# Reading a helical binder against a peroxiredoxin, mutation by mutation

The target is thioredoxin-dependent peroxiredoxin.

Target sequence: MTLQVGDKAPDFTLPDQSGAEVRLSERLRHKTVVLYFYPKDNTRGCTAEACSFRDGYESFTDAGAEVIGVSSDTVASHEKFAGRYELPFTLLSDRDRAVRRQYGATTLGVVPGRITFVIDQGGTIRHAFSSMMNVGAHVDDALAVVKKVQEEAAGAAAAGAGGEGPTSAEEAAGGDGGEAGSTR

Starting binder sequence: GKEEKLELKEKALEILKEEFEEAANNPEILERNFRHYRRPIKRNGRFGEGPAEGSTEEEDFEDYKRQLPLFFLEEQRDILKMMEYVKNQ

Predicted complex (target, then binder):
């Protein structure tokens, strides 16, 4: 079953196109992650999607996000794919499809789906979008969400810095000293 | 079994056909996808690049629309080859 908004993103470690190990939770410490699953390197739809993320990549990085693509292709295939199309982002090799299964990135449990998640730094899924043919929405909608996540984080930081606390902080009950998650 | 697997393939193809029809007939999706698909490889040699030198946006959009049935066919074929792979893993 496909993970939904509000779910915790399962952690994983997979090799990138250079062969280096990448752990999702380590990347989330630094940035919001746009994690997209695609069926296969070098098909028309997958190439268009990757190039669209490439063409919009500066907007994602300006919004405090990075893009990470996942497919079942080999590390070598990803190296060639990223090189050929000058992809500036990470491609992860999920050869046994274990990560795809953890995220439910399938259609009917039998088709490798085209699905984009936005995962905030707390590891919470903020966006999940599945479509094989609506390639543009994968990119455009993810960007809108990462900007919203950035704005929310900036708003929370400003409220903490002001010392007056937003209304929600004002109403927070004790024990959760809830400020553990705020780090202020 | 064989019959259950065929039913799943047929259902998956129907879902894909519905998505293709939506993408081909919804003006917002069509135009958005054109912007993301850019140019066909055979017009300028590099897939995913901006408009080919010497073509107009209108010419590129008409070419994109002509190629949509081919894109659908290619996606359908790729998906069918991958279905057993996902289920059996």
């Amino acid at each position: 079953m496909t993970l939904q908004v509000g779910d915790k993103a399962p952690d994983f470690t997979l090799p990138d196109q250079s062969g280096a190990e990448v752990r999702l939770s380590e990347r989330l410490r630094h940035k919001t992650v746009v994690l997209y699953f695609y069926p296969k390197d070098n098909t028309r739809g997958c190439t268009a999607e990757a190039c669209s993320f490439r063409d919009g990549y500066e907007s994602f990085t300006d919004a405090g996000a990075e893009v990470i693509g996942v497919s079942s292709d080999t590390v070598a295939s990803h190296e060639k794919f990223a090189g050929r199309y000058e992809l500036p982002f990470t491609l992860l090799s999920d050869r046994d499809r274990a990560v795809r299964r953890q995220y439910g990135a399938t259609t009917l449990g039998v088709v490798p789906g085209r699905i984009t998640f936005v995962i905030d730094q707390g590891g919470t899924i903020r966006h999940a979008f599945s479509s094989m043919m609506n390639v543009g929405a994968h990119v455009d909608d993810a960007l809108a969400v990462v900007k919203k996540v950035q704005e929310e984080a900036a708003g929370a930081a400003a409220a903490g810095a002001g010392g007056e606390g937003p209304t929600s902080a004002e109403e927070a009950a004790g024990g959760d000293g809830g400020e553990a998650g705020s780090t202020r | 079994g064989k019959e259950e697997k065929l039913e799943l393939k047929e259902k998956a193809l129907e879902i894909l056909k519905e998505e293709f029809e939506e993408a081909a007939n919804n003006p917002e999706i069509l135009e958005r996808n054109f912007r993301h698909y850019r140019r066909p490889i055979k017009r300028n040699g590099r897939f995913g690049e901006g408009p080919a030198e010497g073509s107009t946006e209108e010419e590129d959009f008409e070419d994109y629309k002509r190629q949509l049935p081919l894109f659908f066919l290619e996606e359908q074929r790729d998906i069918l080859k991958m279905m057993e792979y996902v289920k059996n893993q």

Every structure and every outcome below is computed; nobody has measured whether any of these designs binds.

## The M133 loop, seen from helices 1 and 2

The first step makes two mutations to the starting binder, L to K at position 16 on helix 1 and V to D at position 86 on helix 3. The pair comes out behind in the prediction, so the start remains the running best. L16 had rested on the target's M132 and M133. K16 keeps M132, adds V111 and hydrogen-bonds to T107, but loses M133. D86 gains a salt bridge with the target's R97. Nearby, binder E19 loses its contacts with S131 and M133. A likely reason is that a charged lysine suits this greasy patch less well than leucine.

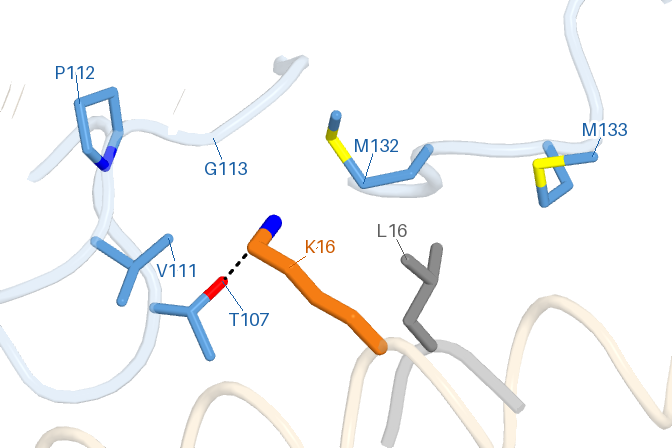
L to K at position 16, with the old side chain in gray, the new one in orange and target residues including T107, V111, M132 and M133 in blue. Each close-up shows one of several predicted models, with close polar atoms joined by dashes; a bond that most other predictions lack is treated as absent in the text.

Next come N to S at position 33 on helix 2 and D to E at position 78 on helix 3. The modelled interaction gets weaker, and the mutations are dropped. The side chain of N33 had hydrogen-bonded to the backbone of the target's M133, V135 and G136 while resting on N134; S33 makes only slight contact with all four. E78 does settle against K40 and T43. Serine is probably too short to replace the asparagine's hydrogen bonds.

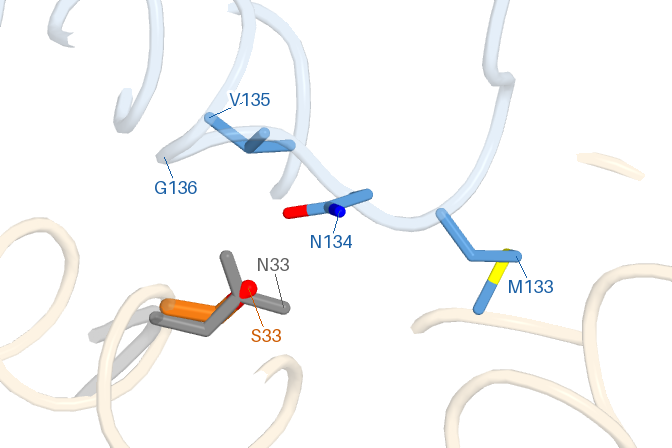
N to S at position 33, beside the target's M133, N134, V135 and G136.

## Helix 2 over S52 and R54

P to Q at position 40 on helix 2 joins L to F at position 68 on helix 3. This design is predicted to bind more tightly and becomes the running best. Neither original residue had a steady target contact. The Q40 side chain hydrogen-bonds to S52 and to the backbone of A48, and sits against C51, while F68 covers M133. Both changes plausibly help, one by adding polar contacts and the other nonpolar surface, but the step cannot divide the credit.

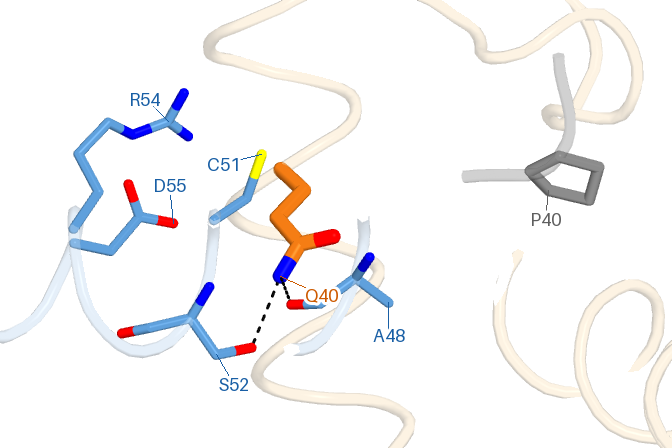
P to Q at position 40, with the old binder laid onto the new pose, near the target's A48, C51, S52, R54 and D55.

On that background, the next step tries H to S at position 36 and N to D at position 44, both on helix 2. It comes out behind, and the running best stands. H36 had hydrogen-bonded to the target's S52 and D140 and packed against S52, G136, V139 and D140; S36 keeps only the hydrogen bond to S52. D44 gains a salt bridge with R54, yet Q40 loses its hydrogen bonds to S52 and A48. Serine is likely too small to fill the histidine's place.

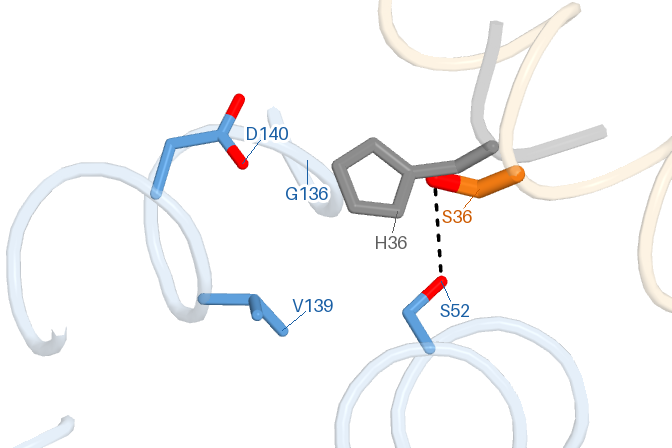
H to S at position 36, facing the target's S52, G136, V139 and D140.

Two tyrosines follow: E to Y at position 19 on helix 1 and N to Y at position 44. Together they are predicted to bind much more weakly, so neither is kept. E19 had hydrogen-bonded to the backbone of M132 and rested on S131 and M133, whereas N44 had only brushed R54. The model gives the variant no placement it can be trusted on, so its contacts cannot explain the drop. Tyrosine does remove the acid at position 19 and add bulk at both sites.

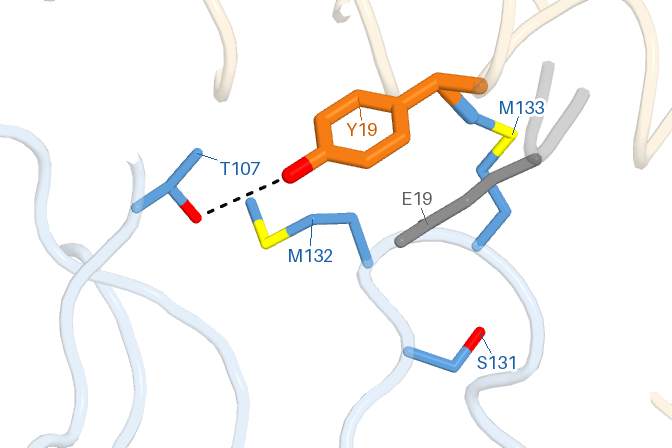
E to Y at position 19, near the target's T107, S131, M132 and M133.

## Helix 3 and the target's R44

The mutations here are F to Y at position 20 on helix 1 and E to W at position 75 on helix 3. The modelled interaction gets stronger, and both carry forward in the new running best. Y20 stays against M133, as F20 did. The larger shift is at position 75, where E75 gives up a salt bridge with the target's R114 and W75 packs on P39 and M132 instead. A broad aromatic ring probably suits those nonpolar neighbours. Elsewhere, binder R43 pairs with the target's E86, though F71 loses M133 and V135.

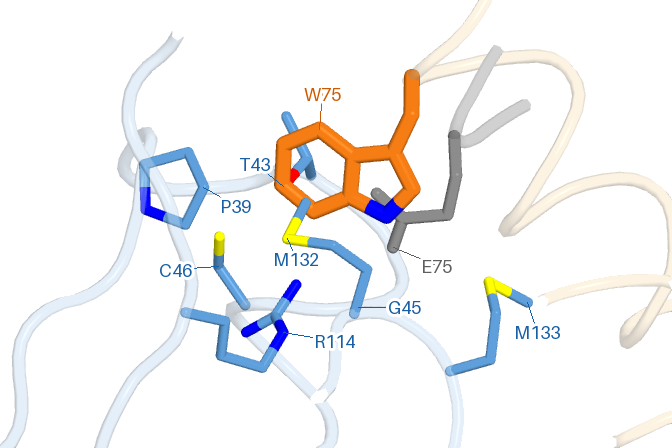
E to W at position 75, among the target's P39, T43, G45, R114, M132 and M133.

F to R at position 47, in the loop after helix 2, is now combined with E to K at position 74 on helix 3. The result falls far behind, and the running best is unchanged. F47 had packed on the target's R44, but R47 finds no steady partner. E74 had held R44 with a salt bridge and hydrogen-bonded to its backbone; K74 puts a second positive charge beside it. That repulsion is the likeliest problem, although the mutation at 47 shares the step.

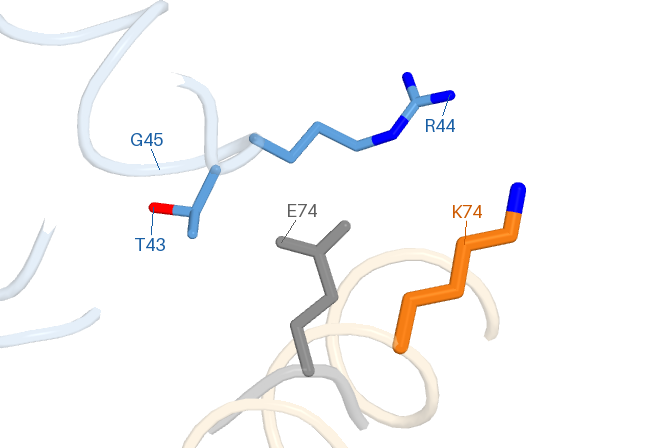
E to K at position 74, next to the target's T43, R44 and G45.

## The D140 side and the F47 loop

Position 36 returns with H to F, alongside N to R at position 44. The prediction is much weaker binding, and both mutations are set aside. F36 still packs on the target's S52, G136, V139 and D140, but the histidine's hydrogen bonds to S52 and D140 are gone. N44 had hydrogen-bonded to the target's R54; its arginine replacement has no steady contact. Phenylalanine keeps the bulk but cannot supply the polar half of histidine's role, which may account for part of the loss.

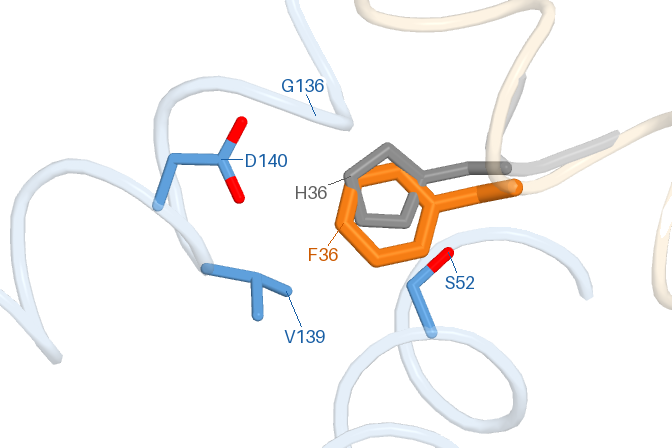
H to F at position 36, facing the target's S52, G136, V139 and D140.

R to E at position 32 on helix 2 and F to Y at position 47 make up the next step. It scarcely moves the prediction, and the running best stays. R32 had formed salt bridges with the target's D140 and D141; E32 sets a like charge near both, while still packing on G136 and A137. Y47 stays on the target's R44. Such a charge reversal would normally be costly, and the contacts do not show clearly why it isn't here. A new salt bridge between binder D78 and the target's K40 may compensate.

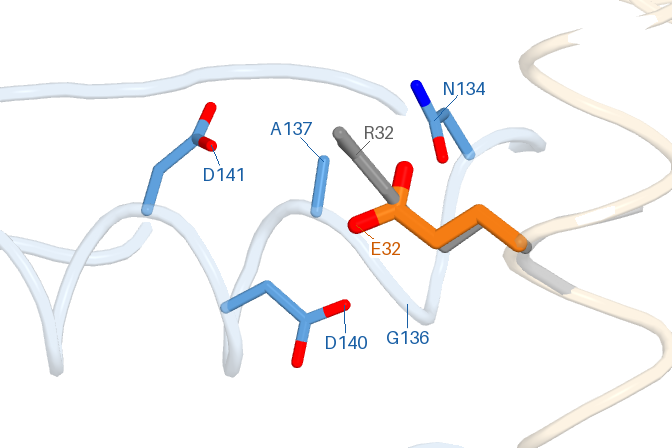
R to E at position 32, close to the target's N134, G136, A137, D140 and D141.

Another pair changes Q to R at position 40 and F to D at position 47. The outcome is level with the running best, which is retained. R40 still touches C51 but loses the hydrogen bonds to S52 and the backbone of A48. D47 leaves the target's R44 and forms a salt bridge with R54, while N44 loses its own hydrogen bond to R54. The new charge pair may offset what position 40 gives up.

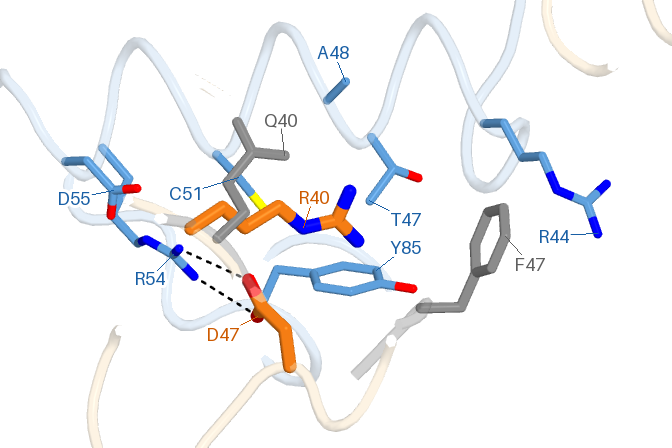
Q to R at position 40 and F to D at position 47, near the target's R44, A48, C51, R54 and Y85.

E to R at position 4 on helix 1 is paired with F to M at position 71 on helix 3. The design comes out ahead and takes over as the running best. Position 4 has no steady target contact before or after. F71 had packed on the target's R44, G45 and A48; M71 keeps the first two and exchanges A48 for M133. Binder D78 also gains a salt bridge with K40. Methionine's nonpolar side chain plausibly suits M133, but the gain cannot be assigned to either mutation alone.

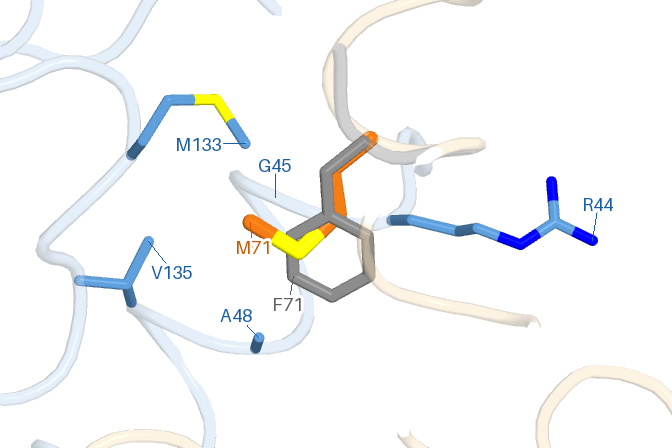
F to M at position 71, with the target's R44, G45, A48, M133 and V135.

## From N134 to the T107–V111 stretch

I to K at position 29 and N to F at position 44, both on helix 2, are predicted to bind far more weakly, so the running best holds. I29 had rested on the target's N134, and N44 had hydrogen-bonded to R54 and packed on Y85. The variant's pose is too uncertain to read new contacts from. What can be said is that phenylalanine has no polar group with which to replace the asparagine's hydrogen bond.

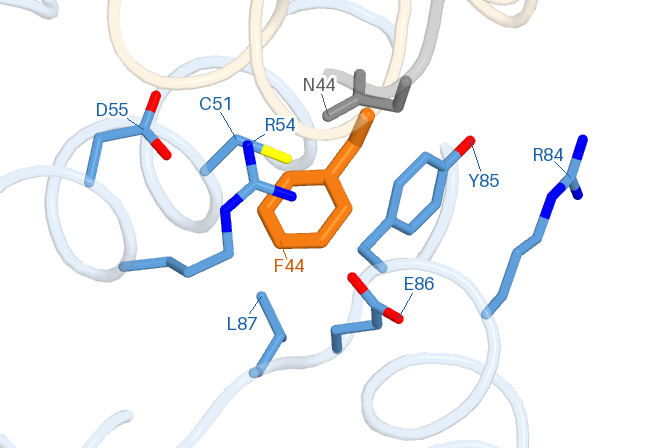
N to F at position 44, with the variant laid onto the earlier design's pose, near the target's R54, D55, Y85 and E86.

The next step makes two changes to leucine: K to L at position 11 on helix 1 and I to L at position 79 on helix 3. The modelled interaction weakens, and neither is adopted. Yet L11 packs on the target's L108, which K11 hardly reached, L79 stays on V111 as I79 did, and W75 reaches V111 too. The contacts therefore offer no explanation for the result.

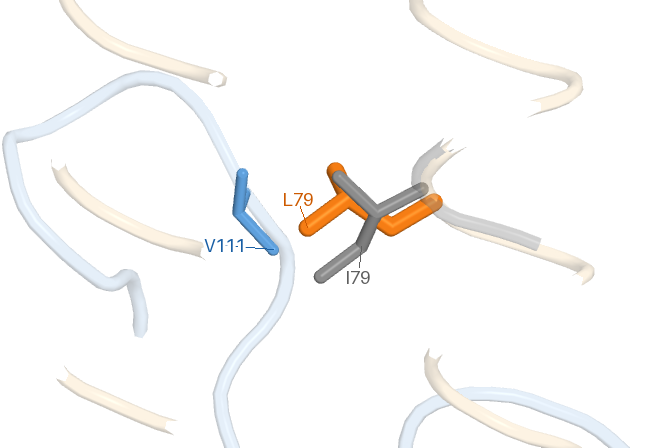
I to L at position 79, against the target's V111.

E to L at position 22 on helix 1 goes together with F to W at position 47. There is no real difference in the prediction, and the running best is kept. Position 22 has no steady target contact with either residue. W47 remains on the target's R44 and adds A48. Swapping one aromatic ring for a larger one evidently changes little here.

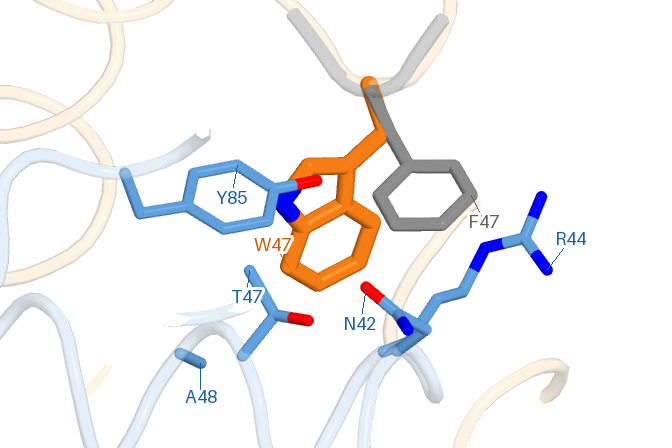
F to W at position 47, around the target's N42, R44, T47, A48 and Y85.

I to F at position 15 on helix 1 is tried with D to E at position 78 on helix 3. This version comes out behind and is not carried on. I15 had packed on the target's T107 and L108; F15 keeps only T107. E78 still lies against K40 but without the salt bridge D78 had made. Binder K9 also loses V110, and A12 loses T107. The bulkier ring may fit this stretch less neatly than isoleucine.

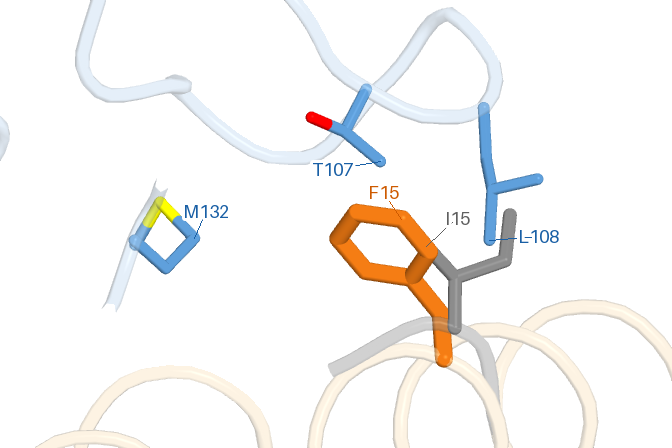
I to F at position 15, beside the target's T107, L108 and M132.

## The M132–V135 stretch and its neighbours

Position 33 changes again, N to H, with L to E at position 70 on helix 3. Predicted binding is far weaker, and the running best survives. The N33 side chain loses its hydrogen bonds to the backbone of M133, V135 and G136, leaving H33 with a slight touch on V135. L70 had packed on the target's R44, but E70 hardly meets it. Q40's hydrogen bonds and R43's salt bridge with E86 vanish as well. Histidine is larger than asparagine and may not fit the same space.

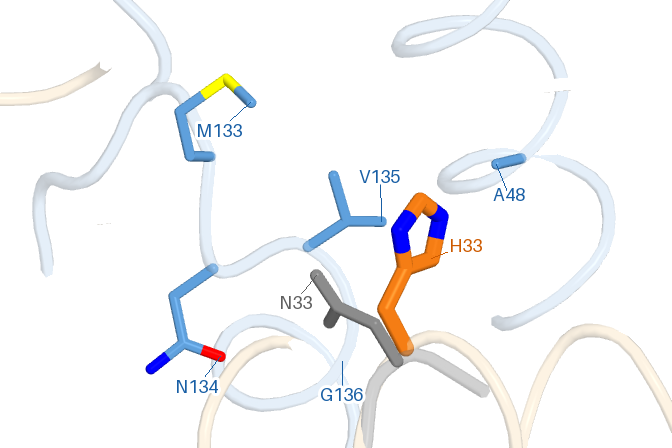
N to H at position 33, near the target's A48, M133, N134, V135 and G136.

On helix 1, L to W at position 8 accompanies E to Q at position 19. The pair falls far behind and is discarded. W8 still packs on the target's V110, and Q19 still hydrogen-bonds to the backbone of M132, though it no longer packs there. Around them, K9 loses its hydrogen bond to the backbone of V110, and A12 loses T107 and V111. Tryptophan's bulk may disturb these neighbours, but the contacts explain so large a drop only in part.

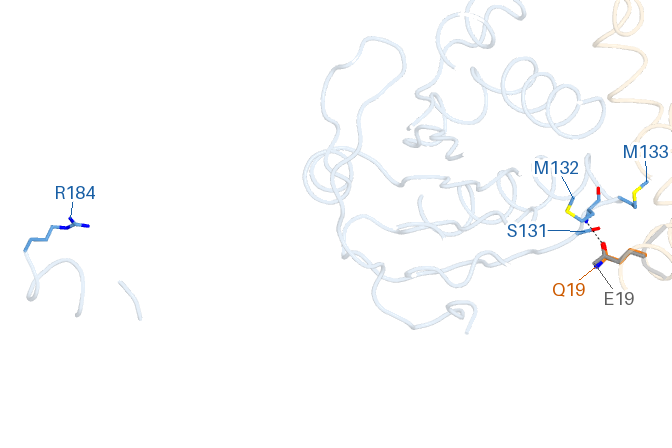
E to Q at position 19, near the target's S131, M132, M133 and R184.

E to A at position 19 is then joined by F to W at position 68 on helix 3. Again the prediction is much weaker binding, and the running best does not change. E19 had hydrogen-bonded to the backbone of M132 and packed on it; A19 only grazes M133. W68 stays on M133, as F68 did. L8 and K9 both lose V110. Alanine has no polar group to replace the glutamate's hydrogen bond, a probable part of the loss.

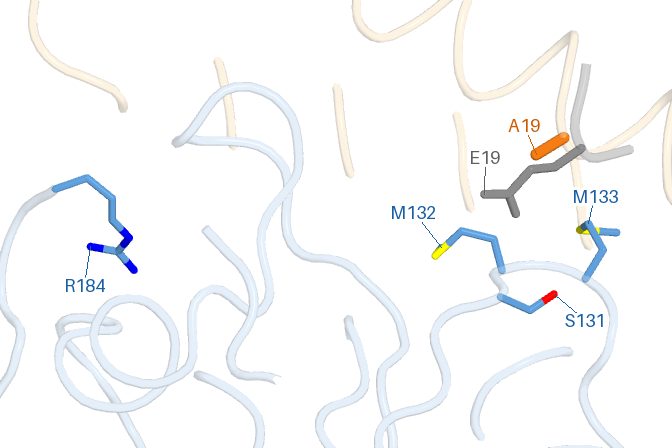
E to A at position 19, near the target's S131, M132, M133 and R184.

## The best design as a whole

The overall best is the design that gained R4 and M71. It also carries Q40, F68, Y20 and W75, and is predicted to bind far more tightly than the start.

Final binder sequence: GKERKLELKEKALEILKEEYEEAANNPEILERNFRHYRRQIKRNGRFGEGPAEGSTEEEDFEDYKRQFPLMFLEWQRDILKMMEYVKNQ

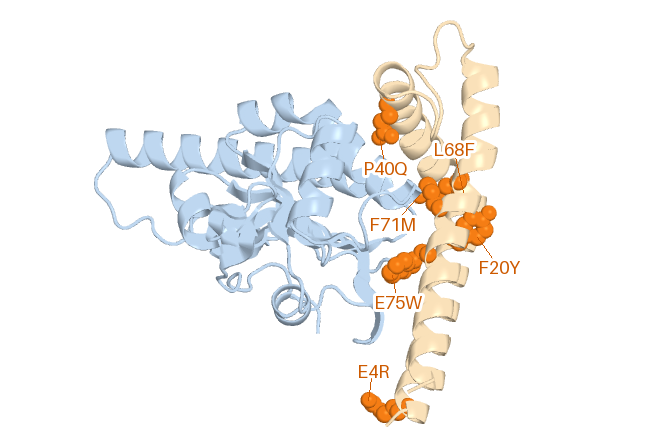
The whole final complex, with the target in pale blue, the binder in pale orange and the side chains that differ from the start as orange spheres.

## What this target wants from a binder

The predictions favor a glutamate at position 19, facing the backbone of M132. Tyrosine, glutamine and alanine all fall far behind there, though each came with a second mutation. Position 33 favors asparagine, whose side chain reaches the backbone of M133, V135 and G136; serine and histidine both do worse. Position 36 favors histidine, which combines bulk with hydrogen bonds to S52 and D140. Serine gives up most of the first, phenylalanine all of the second.

The target's R44 favors an acid at position 74, and a positive charge there is best avoided. At position 44, asparagine beside R54 outlasts aspartate, tyrosine, arginine and phenylalanine, always in paired tests.

Around P39, M132 and M133, nonpolar side chains look useful: tryptophan at 75, phenylalanine at 68 and methionine at 71. Glutamine at 40 adds polar contacts with A48 and S52. Each of these arrived with a partner, so its own share is unknown. Along T107 to V111, the original leucine at 8 and isoleucines at 15 and 79 are the safer choices.

Some positions are forgiving. Tyrosine, tryptophan and aspartate at 47 all leave the prediction about level, as does glutamate at 32, so neither the aromatic ring at 47 nor the positive charge at 32 looks essential.